The target is a putative pre-16S rRNA nuclease from Pseudomonadota.

Target sequence: MLNLTMAQDTHHIHTIETVMGLDFGIAKMGIALGNTLTQTASPLMQFKMDNGKPNWDELLKLIESWQVSTIIIGLPLNVDGTASELGNRAKKFARRLKHQLEEAHRPRPIILADERLTSREAKSLAWEYGLIKSDKEPIDSIASAIMLGSWLRSGEGALLS

Starting minibinder sequence: DLDDYVSAEEFREYYRRQYDLVERYNAVPPGDTAKEAEIKAQIFELMHAFIRLAQENGLGDAV

Computed backbone of the complex, before any changes:
């Protein structure tokens, strides 16, 4: 809560926010959901993409229907930290998503998370709890869940401006 | 750290149930909005039940 209220207000300790992780792709995008209190994330679905473009109405409806407050988009960077071609397209997608949400009068913070910063703990938990056990699972939604879980624990990312 | 508040068995059960519900959610025929809403509500309820379990064990207690 803002300091301007000056209230001794305990209401914020019980605020539970749903967050969404997006693992951008040209043909499909992995979507995960998580919550800020338990800092847990789970895969939700693969979302169809047409050369990096979603059906915007469907994506915006999904975001609203799951009551998403913050969107985290993973950035695939080269090992040396330079922007990859896919990473540049992910940034373009993020800017278009921001615009679409603003046009719909439903803005949400969008955070760009460096996928190289995915924590050892998040990867270890993914193995321990069965998120990574076979290639029969949708790979993109699992990758999105791992990235989102890492972000929930670290908070590291760049707010898209 | 969340593993101070829930056991590994509780984590595995949560993810098992979450996967089951998500699979059902993705299998809903297009246009069956009542079924879609029902399964979505169950996913939210499962998330909130897991949150309550962690809170009952001390997550979010005094800083």
């Amino acid at each position: 809560m803002l300091n301007l209220t000056m209230a001794q207000d305990t209401h914020h300790i019980h605020t539970i926010e749903t967050v969404m992780g997006l693992d951008f792709g040209i043909a499909k995008m992995g979507i995960a959901l998580g919550n800020t209190l338990t800092q847990t994330a789970s895969p939700l679905m693969q979302f169809k993409m047409d050369n990096g473009k979603p059906n915007w109405d469907e994506l915006l409806k999904l975001i609203e229907s799951w009551q998403v407050s913050t969107i985290i988009i993973g950035l695939p960077l080269n090992v040396d930290g330079t922007a990859s071609e896919l990473g540049n397209r992910a940034k373009k997608f993020a800017r278009r998503l921001k615009h679409q949400l603003e046009e719909a009068h439903r803005p949400r913070p969008i955070i760009l998370a460096d996928e190289r910063l995915t924590s050892r703990e998040a990867k270890s938990l993914a193995w321990e709890y069965g998120l990574i056990k076979s290639d029969k699972e949708p790979i993109d939604s699992i990758a999105s869940a791992i990235m989102l879980g890492s972000w929930l624990r670290s908070g590291e990312g760049a707010l898209l401006s | 750290d969340l593993d101070d508040y829930v056991s590994a068995e509780e984590f595995r059960e949560y993810y098992r149930r979450q996967y089951d519900l998500v699979e059902r959610y993705n299998a809903v025929p297009p246009g069956d909005t009542a079924k879609e809403a029902e399964i979505k509500a169950q996913i939210f309820e499962l998330m909130h039940a897991f949150i309550r379990l962690a809170q009952e064990n001390g997550l979010g207690d005094a800083v």

Every structure and binding outcome here is computed, not measured.

## Mutant 1: Tyr25His

Problem: The starting binder is the current lead. Is its Tyr25His mutant worth making if the goal is tighter predicted binding?

Solution: No, it is predicted to bind worse. Tyr25, in the binder's first helix, rests against target Leu44 and Trp66. Histidine is smaller and more polar, and may cover this hydrophobic patch poorly, though the mutant cannot be placed reliably enough to tell.

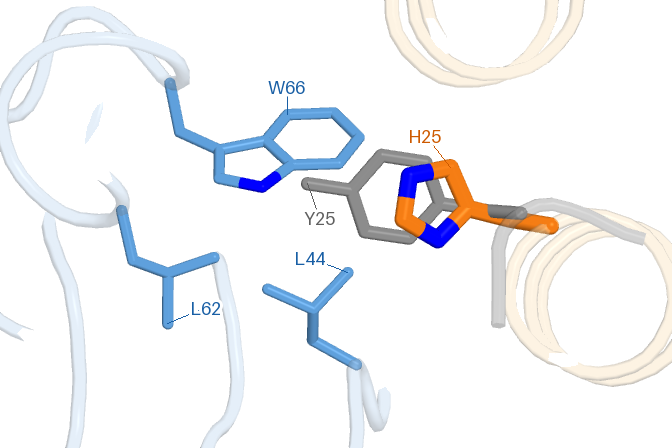
Tyr25His near target Leu44, Leu62 and Trp66, with the old side chain gray, the new one orange and target residues blue. The close-ups each come from a single predicted structure, whose polar contacts are dashed; the text counts only contacts that most of the models share.

## Mutant 2: Tyr14Glu

Problem: Does Tyr14Glu strengthen the binder's modelled hold?

Solution: No, predicted binding gets weaker. Tyr14, in the first helix, has no consistent target contact, and the glutamate mutant has no dependable binding position. The contacts leave this loss unexplained.

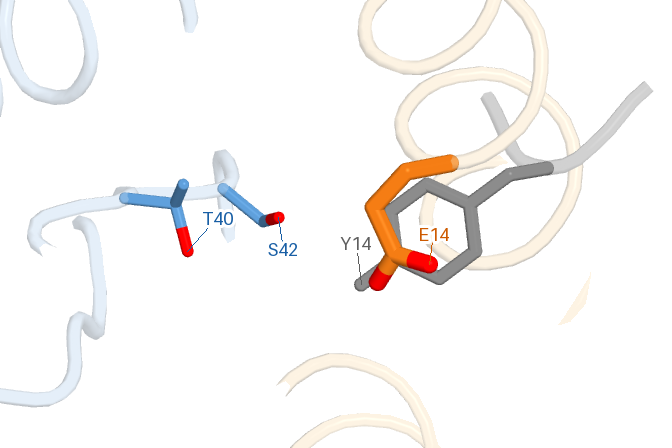
Tyr14Glu near target Thr40 and Ser42.

## Mutant 3: Tyr19Thr

Problem: Would Tyr19Thr be a step backward?

Solution: No, in the prediction it is more like standing still. The first-helix tyrosine lies against target Pro43 and Leu131, whereas threonine only grazes Leu131. The ring's contacts seem dispensable, and the current lead stays.

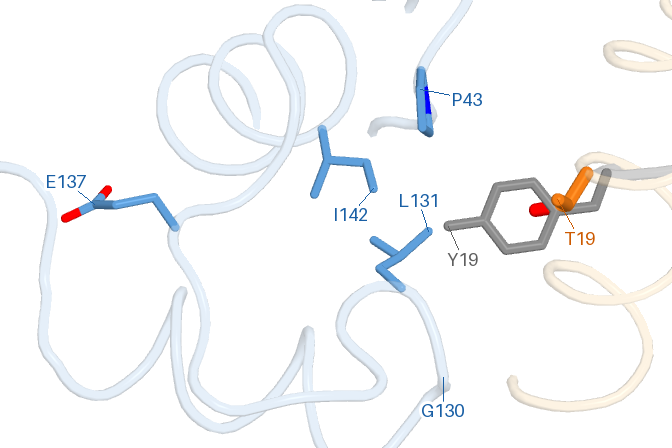
Tyr19Thr near target Pro43, Leu131 and Ile142.

## Mutant 4: Phe44Trp

Problem: Is Phe44Trp predicted to be a gain-of-affinity swap?

Solution: Yes, predicted affinity improves greatly, and this mutant becomes the current lead. In the binder's second helix, Phe44 meets only target Trp66. Tryptophan keeps that partner and reaches target Thr18 and Gln67, so its broader ring probably covers more surface. Binder Asn26 and Phe50 also gain contacts with target Met45 and Thr38, respectively.

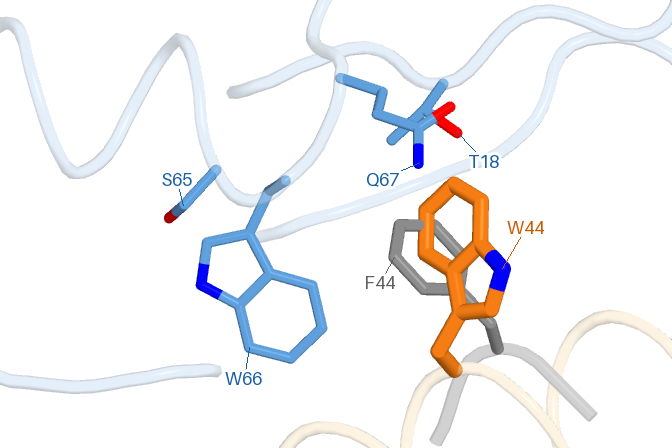
Phe44Trp near target Thr18, Trp66 and Gln67.

## Mutant 5: Ala8Pro/Phe11Leu

Problem: Would Ala8Pro/Phe11Leu tighten or loosen the predicted grip?

Solution: Tighten it, the prediction says, and both first-helix swaps enter the current lead. Binder position 8 brushes target Tyr129 before and after. Leu11 keeps phenylalanine's contact with Tyr129 but gives up target Thr40. Binder Tyr15 now meets Thr40, while losing its hydrogen bond to the backbone of target Ala41. Proline may steady the start of the helix, or leucine may make room for Tyr15, but neither swap can be credited alone.

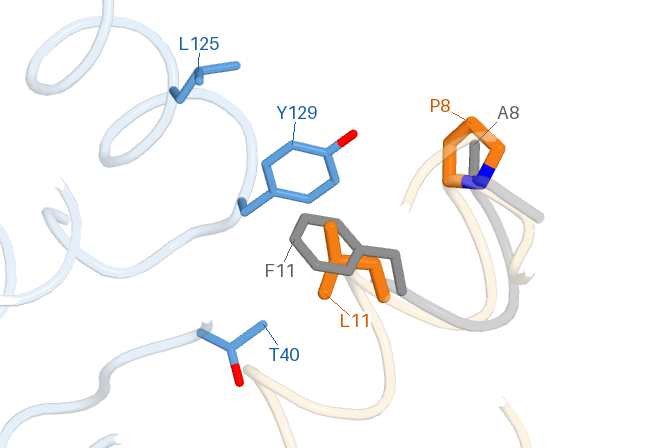
Ala8Pro/Phe11Leu near target Thr40, Leu125 and Tyr129.

## Mutant 6: Trp44Ser

Problem: Is Trp44Ser worth making for tighter predicted binding?

Solution: No, it is expected to bind worse. In the current lead, Trp44 presses against target Trp66 and Gln67, while serine scarcely reaches Trp66. Together with the gain from Phe44Trp, this suggests that the site rewards a large aromatic surface.

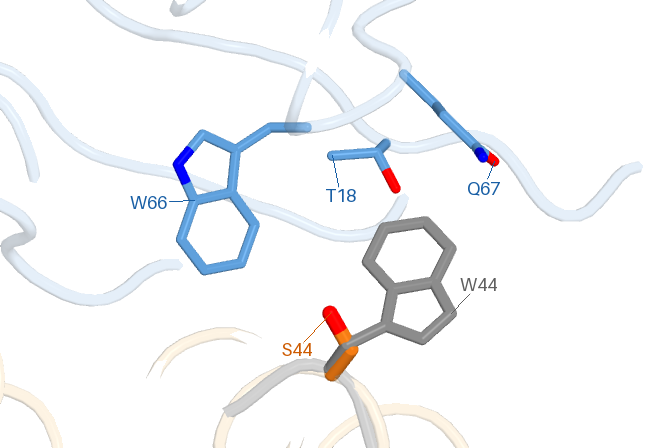
Trp44Ser near target Thr18, Trp66 and Gln67.

## Mutant 7: Val22Ser

Problem: Does Val22Ser strengthen the binder's modelled hold?

Solution: Yes, it strengthens predicted binding and joins the current lead. Valine, in the first helix, touches target Pro43 and Leu44; serine keeps only Leu44. Binder Asn26 also loses its hydrogen bond to the Leu44 backbone. However, binder Gln18, Tyr19 and Tyr25 pick up target Ser42, Ile142 and Met45, respectively. The smaller side chain may let the helix settle more snugly along the target's strand.

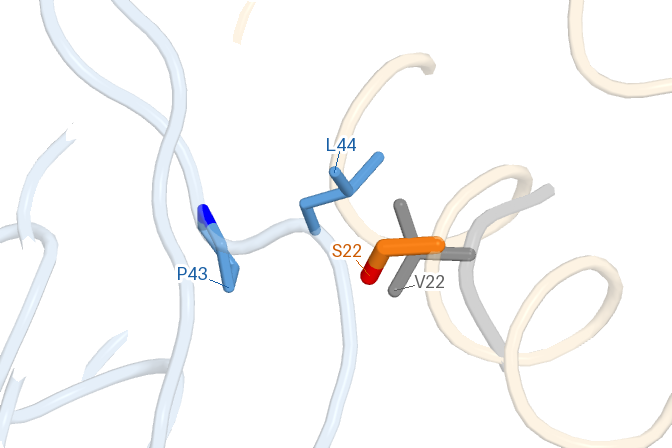
Val22Ser near target Pro43 and Leu44.

## Mutant 8: Gln18Tyr

Problem: Would Gln18Tyr be a step backward?

Solution: Yes, predicted binding worsens sharply. Both side chains reach from the first helix to target Ser42, and binder Ser22 even gains a hydrogen bond to the backbone of target Pro43. These contacts do not account for the drop, though a rigid ring may fit less easily than flexible glutamine.

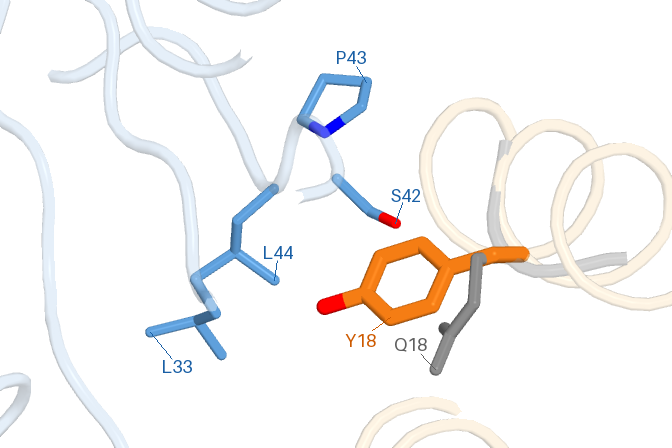
Gln18Tyr near target Ser42, Pro43 and Leu44.

## Mutant 9: Val63Leu

Problem: Is Val63Leu predicted to be a gain-of-affinity swap?

Solution: No, predicted affinity is essentially unchanged, so the current lead stays. Neither side chain at the tip of the binder's tail contacts the target consistently. Binder Tyr19 loses touch with target Lys133, at no apparent cost.

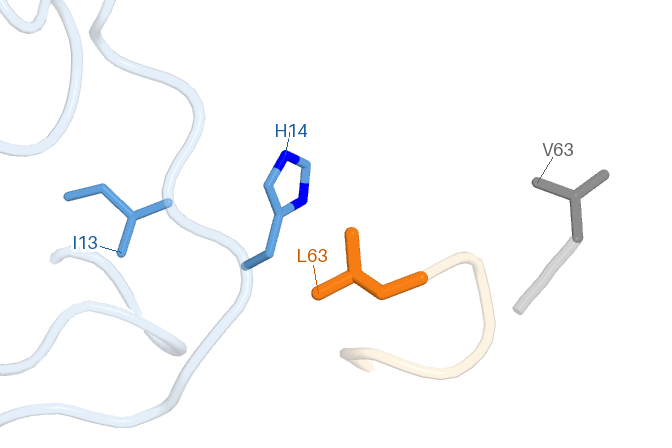
Val63Leu near target Ile13 and His14, with the old binder overlaid on the new pose.

## Mutant 10: Tyr15Arg

Problem: Would Tyr15Arg tighten or loosen the predicted grip?

Solution: Loosen it considerably, by prediction. Tyr15 nestles between target Thr40, Tyr129 and Leu131. Arginine gives up that packing and brings its positive charge near target Arg153. Binder Leu11 and Arg12 also lose target Tyr129, and Tyr19 loses Lys133, although binder Trp44 regains target Thr18. Lost hydrophobic packing and charge repulsion probably both contribute.

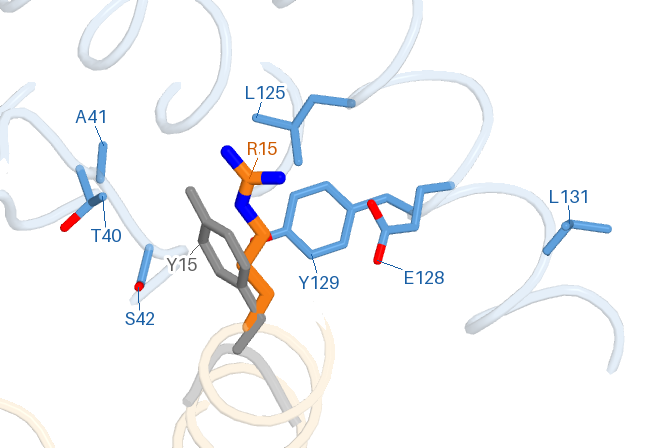
Tyr15Arg near target Thr40, Tyr129 and Leu131.

## Mutant 11: Tyr19Asn/Trp44Ala

Problem: Is Tyr19Asn/Trp44Ala worth making for tighter predicted binding?

Solution: No, it is predicted to bind much worse. Tyr19 touches target Pro43, Lys133 and Ile142, while asparagine finds no regular partner. The binder shifts, leaving Ala44 skimming target Thr38 and Thr40 where Trp44 had held Trp66 and Gln67. Binder Leu2 and Tyr25 lose target Thr38 and Trp66, respectively. Earlier single swaps make the missing tryptophan the likelier cause, but this pair cannot separate the effects.

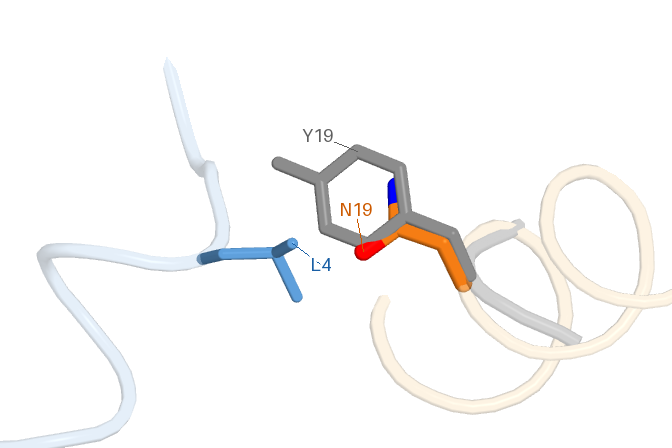
Tyr19Asn near target Leu4, with the old binder overlaid on the new pose.

## Mutant 12: Lys40Glu/Ala54Met

Problem: Does Lys40Glu/Ala54Met strengthen the binder's modelled hold?

Solution: No, predicted binding gets far weaker. In the second helix, Lys40 lies along target Ser65 and Trp66 and hydrogen-bonds to the Ser65 backbone, while Ala54 grazes target Thr38. The mutant has no trustworthy placement. Glutamate cannot donate lysine's hydrogen bond, and methionine might crowd Thr38, so either or both could be responsible.

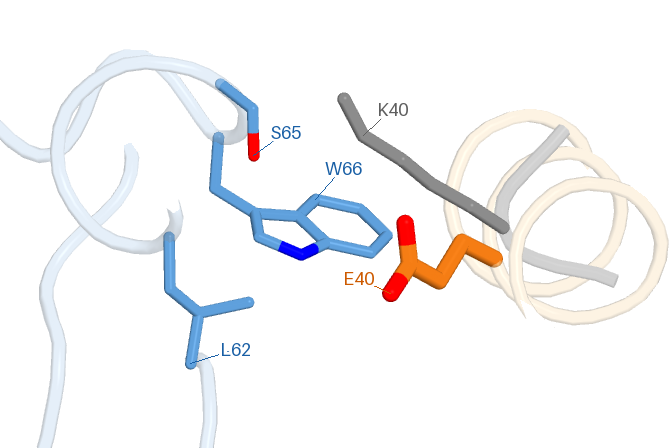
Lys40Glu near target Leu62, Ser65 and Trp66.

## Mutant 13: Asn26Ser

Problem: Would Asn26Ser be a step backward?

Solution: No, predicted binding holds about level, and the current lead stays. Asn26, in the first helix, contacts target Met45 and hydrogen-bonds to the Gln46 backbone. Serine only brushes those two and target Leu44. The bond may add little because water can satisfy the same polar groups.

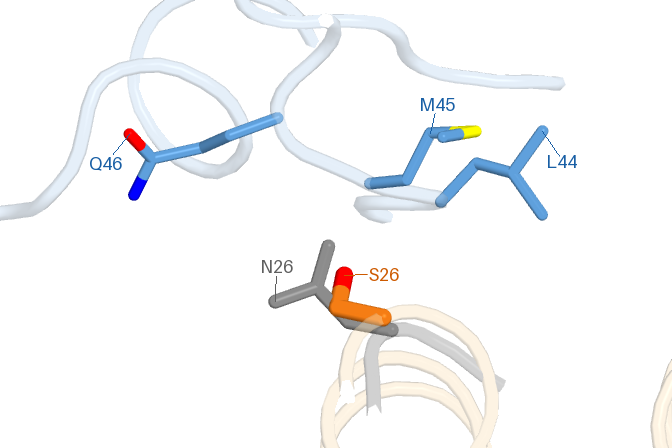
Asn26Ser near target Leu44, Met45 and Gln46.

## Mutant 14: Tyr19Ala

Problem: Is Tyr19Ala predicted to be a gain-of-affinity swap?

Solution: No, predicted affinity hardly moves, and the swap is not kept. Alanine trades tyrosine's packing with target Pro43, Lys133 and Ile142 for faint contact with Pro43 and Leu131. Binder Ser22 may compensate, since it now touches target Pro43 and hydrogen-bonds to the backbones of Pro43 and Leu44. As with threonine, the ring appears optional.

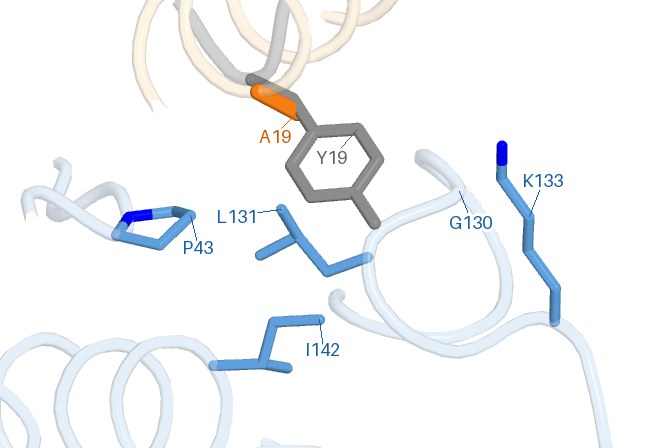
Tyr19Ala near target Pro43, Leu131, Lys133 and Ile142.

## Mutant 15: Arg12Tyr

Problem: Would Arg12Tyr tighten or loosen the predicted grip?

Solution: Likely neither, so the current lead stays. Arg12, in the first helix, forms a salt bridge with target Glu128 and leans on Tyr129. Tyrosine lies against both, and its packing may offset the lost charge pair.

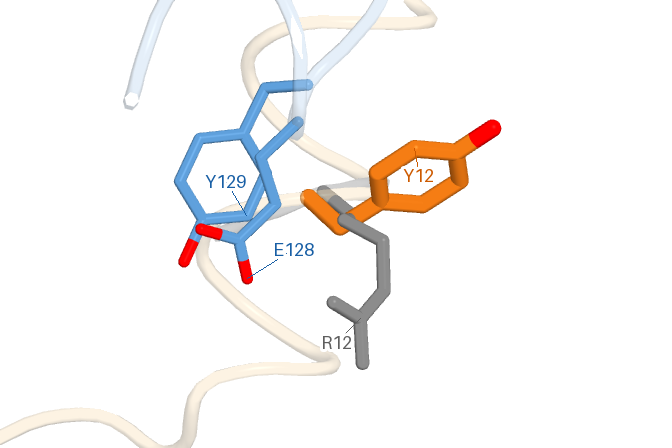
Arg12Tyr near target Glu128 and Tyr129.

## Mutant 16: Ile43Asn

Problem: Is Ile43Asn worth making for tighter predicted binding?

Solution: No, it is expected to bind much worse. Both second-helix side chains touch target Trp66, but a polar amide is presumably a poorer partner for that ring. The neighbors suffer too: binder Tyr25 loses Trp66, Asn26 loses target Met45, and Lys40 loses its bond to the target Ser65 backbone. New contacts from binder Ser22 to target Pro43 and the Leu44 backbone do not make up for it.

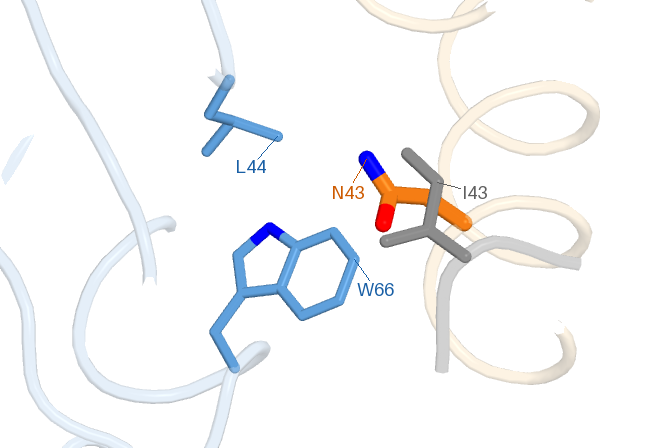
Ile43Asn near target Leu44 and Trp66.

## Mutant 17: Tyr14Leu

Problem: Does Tyr14Leu strengthen the binder's modelled hold?

Solution: No, predicted binding gets far weaker. Tyr14 now just grazes target Thr40, and leucine has no lasting contact. Binder Leu2 and Phe50 lose target Thr38, and Tyr19 loses Lys133, though Ser22 gains target Pro43. Since glutamate also fares badly here, the tyrosine may help hold the binder's own shape.

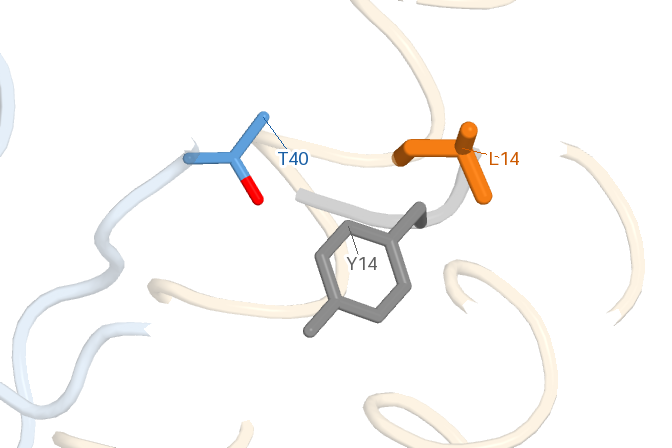
Tyr14Leu near target Thr40.

## The resulting design

The best design overall is mutant 7, which carries Ala8Pro/Phe11Leu/Val22Ser/Phe44Trp. It is predicted to bind far better than the starting binder, with a confidently modelled interface.

Final sequence: DLDDYVSPEELREYYRRQYDLSERYNAVPPGDTAKEAEIKAQIWELMHAFIRLAQENGLGDAV

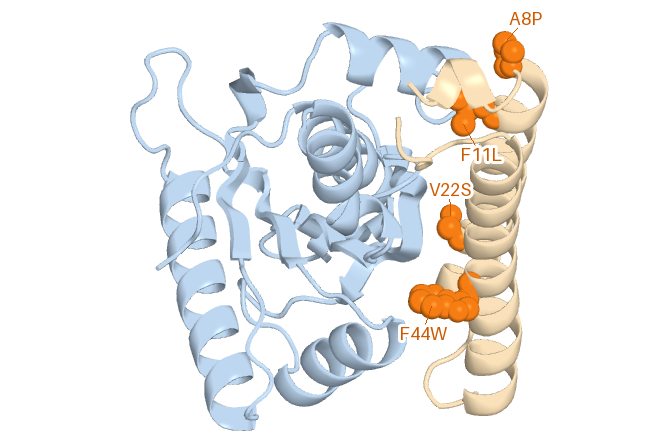
The whole final complex, with the target pale blue, the binder pale orange and the side chains that differ from the start as orange spheres.

## What this target wants

The predictions favor a hydrophobic cluster around target Trp66, with tryptophan at binder position 44, isoleucine at 43 and tyrosine at 25. Binder Lys40 borders this cluster, though it is never changed alone. At a second patch, they favor binder Tyr15 against target Thr40, Tyr129 and Leu131, with Pro8 and Leu11 supported only as a pair.

Along the target strand from Ser42 to Leu44, they prefer small serine at binder position 22 and glutamine over tyrosine at 18. They also favor keeping binder Tyr14, despite its slight contact. Binder Leu2, Phe50, Ile51, Gln55 and Leu59 cover target Ile16, Asn35, Leu37 and Thr38, but their importance is untested. Binder positions 12, 19, 26 and 63 tolerate the single swaps tried.

The predictions argue against smaller or more polar side chains around target Trp66, positive charge at binder position 15, a bulky ring at 18, and replacing Tyr14 merely because it seems idle.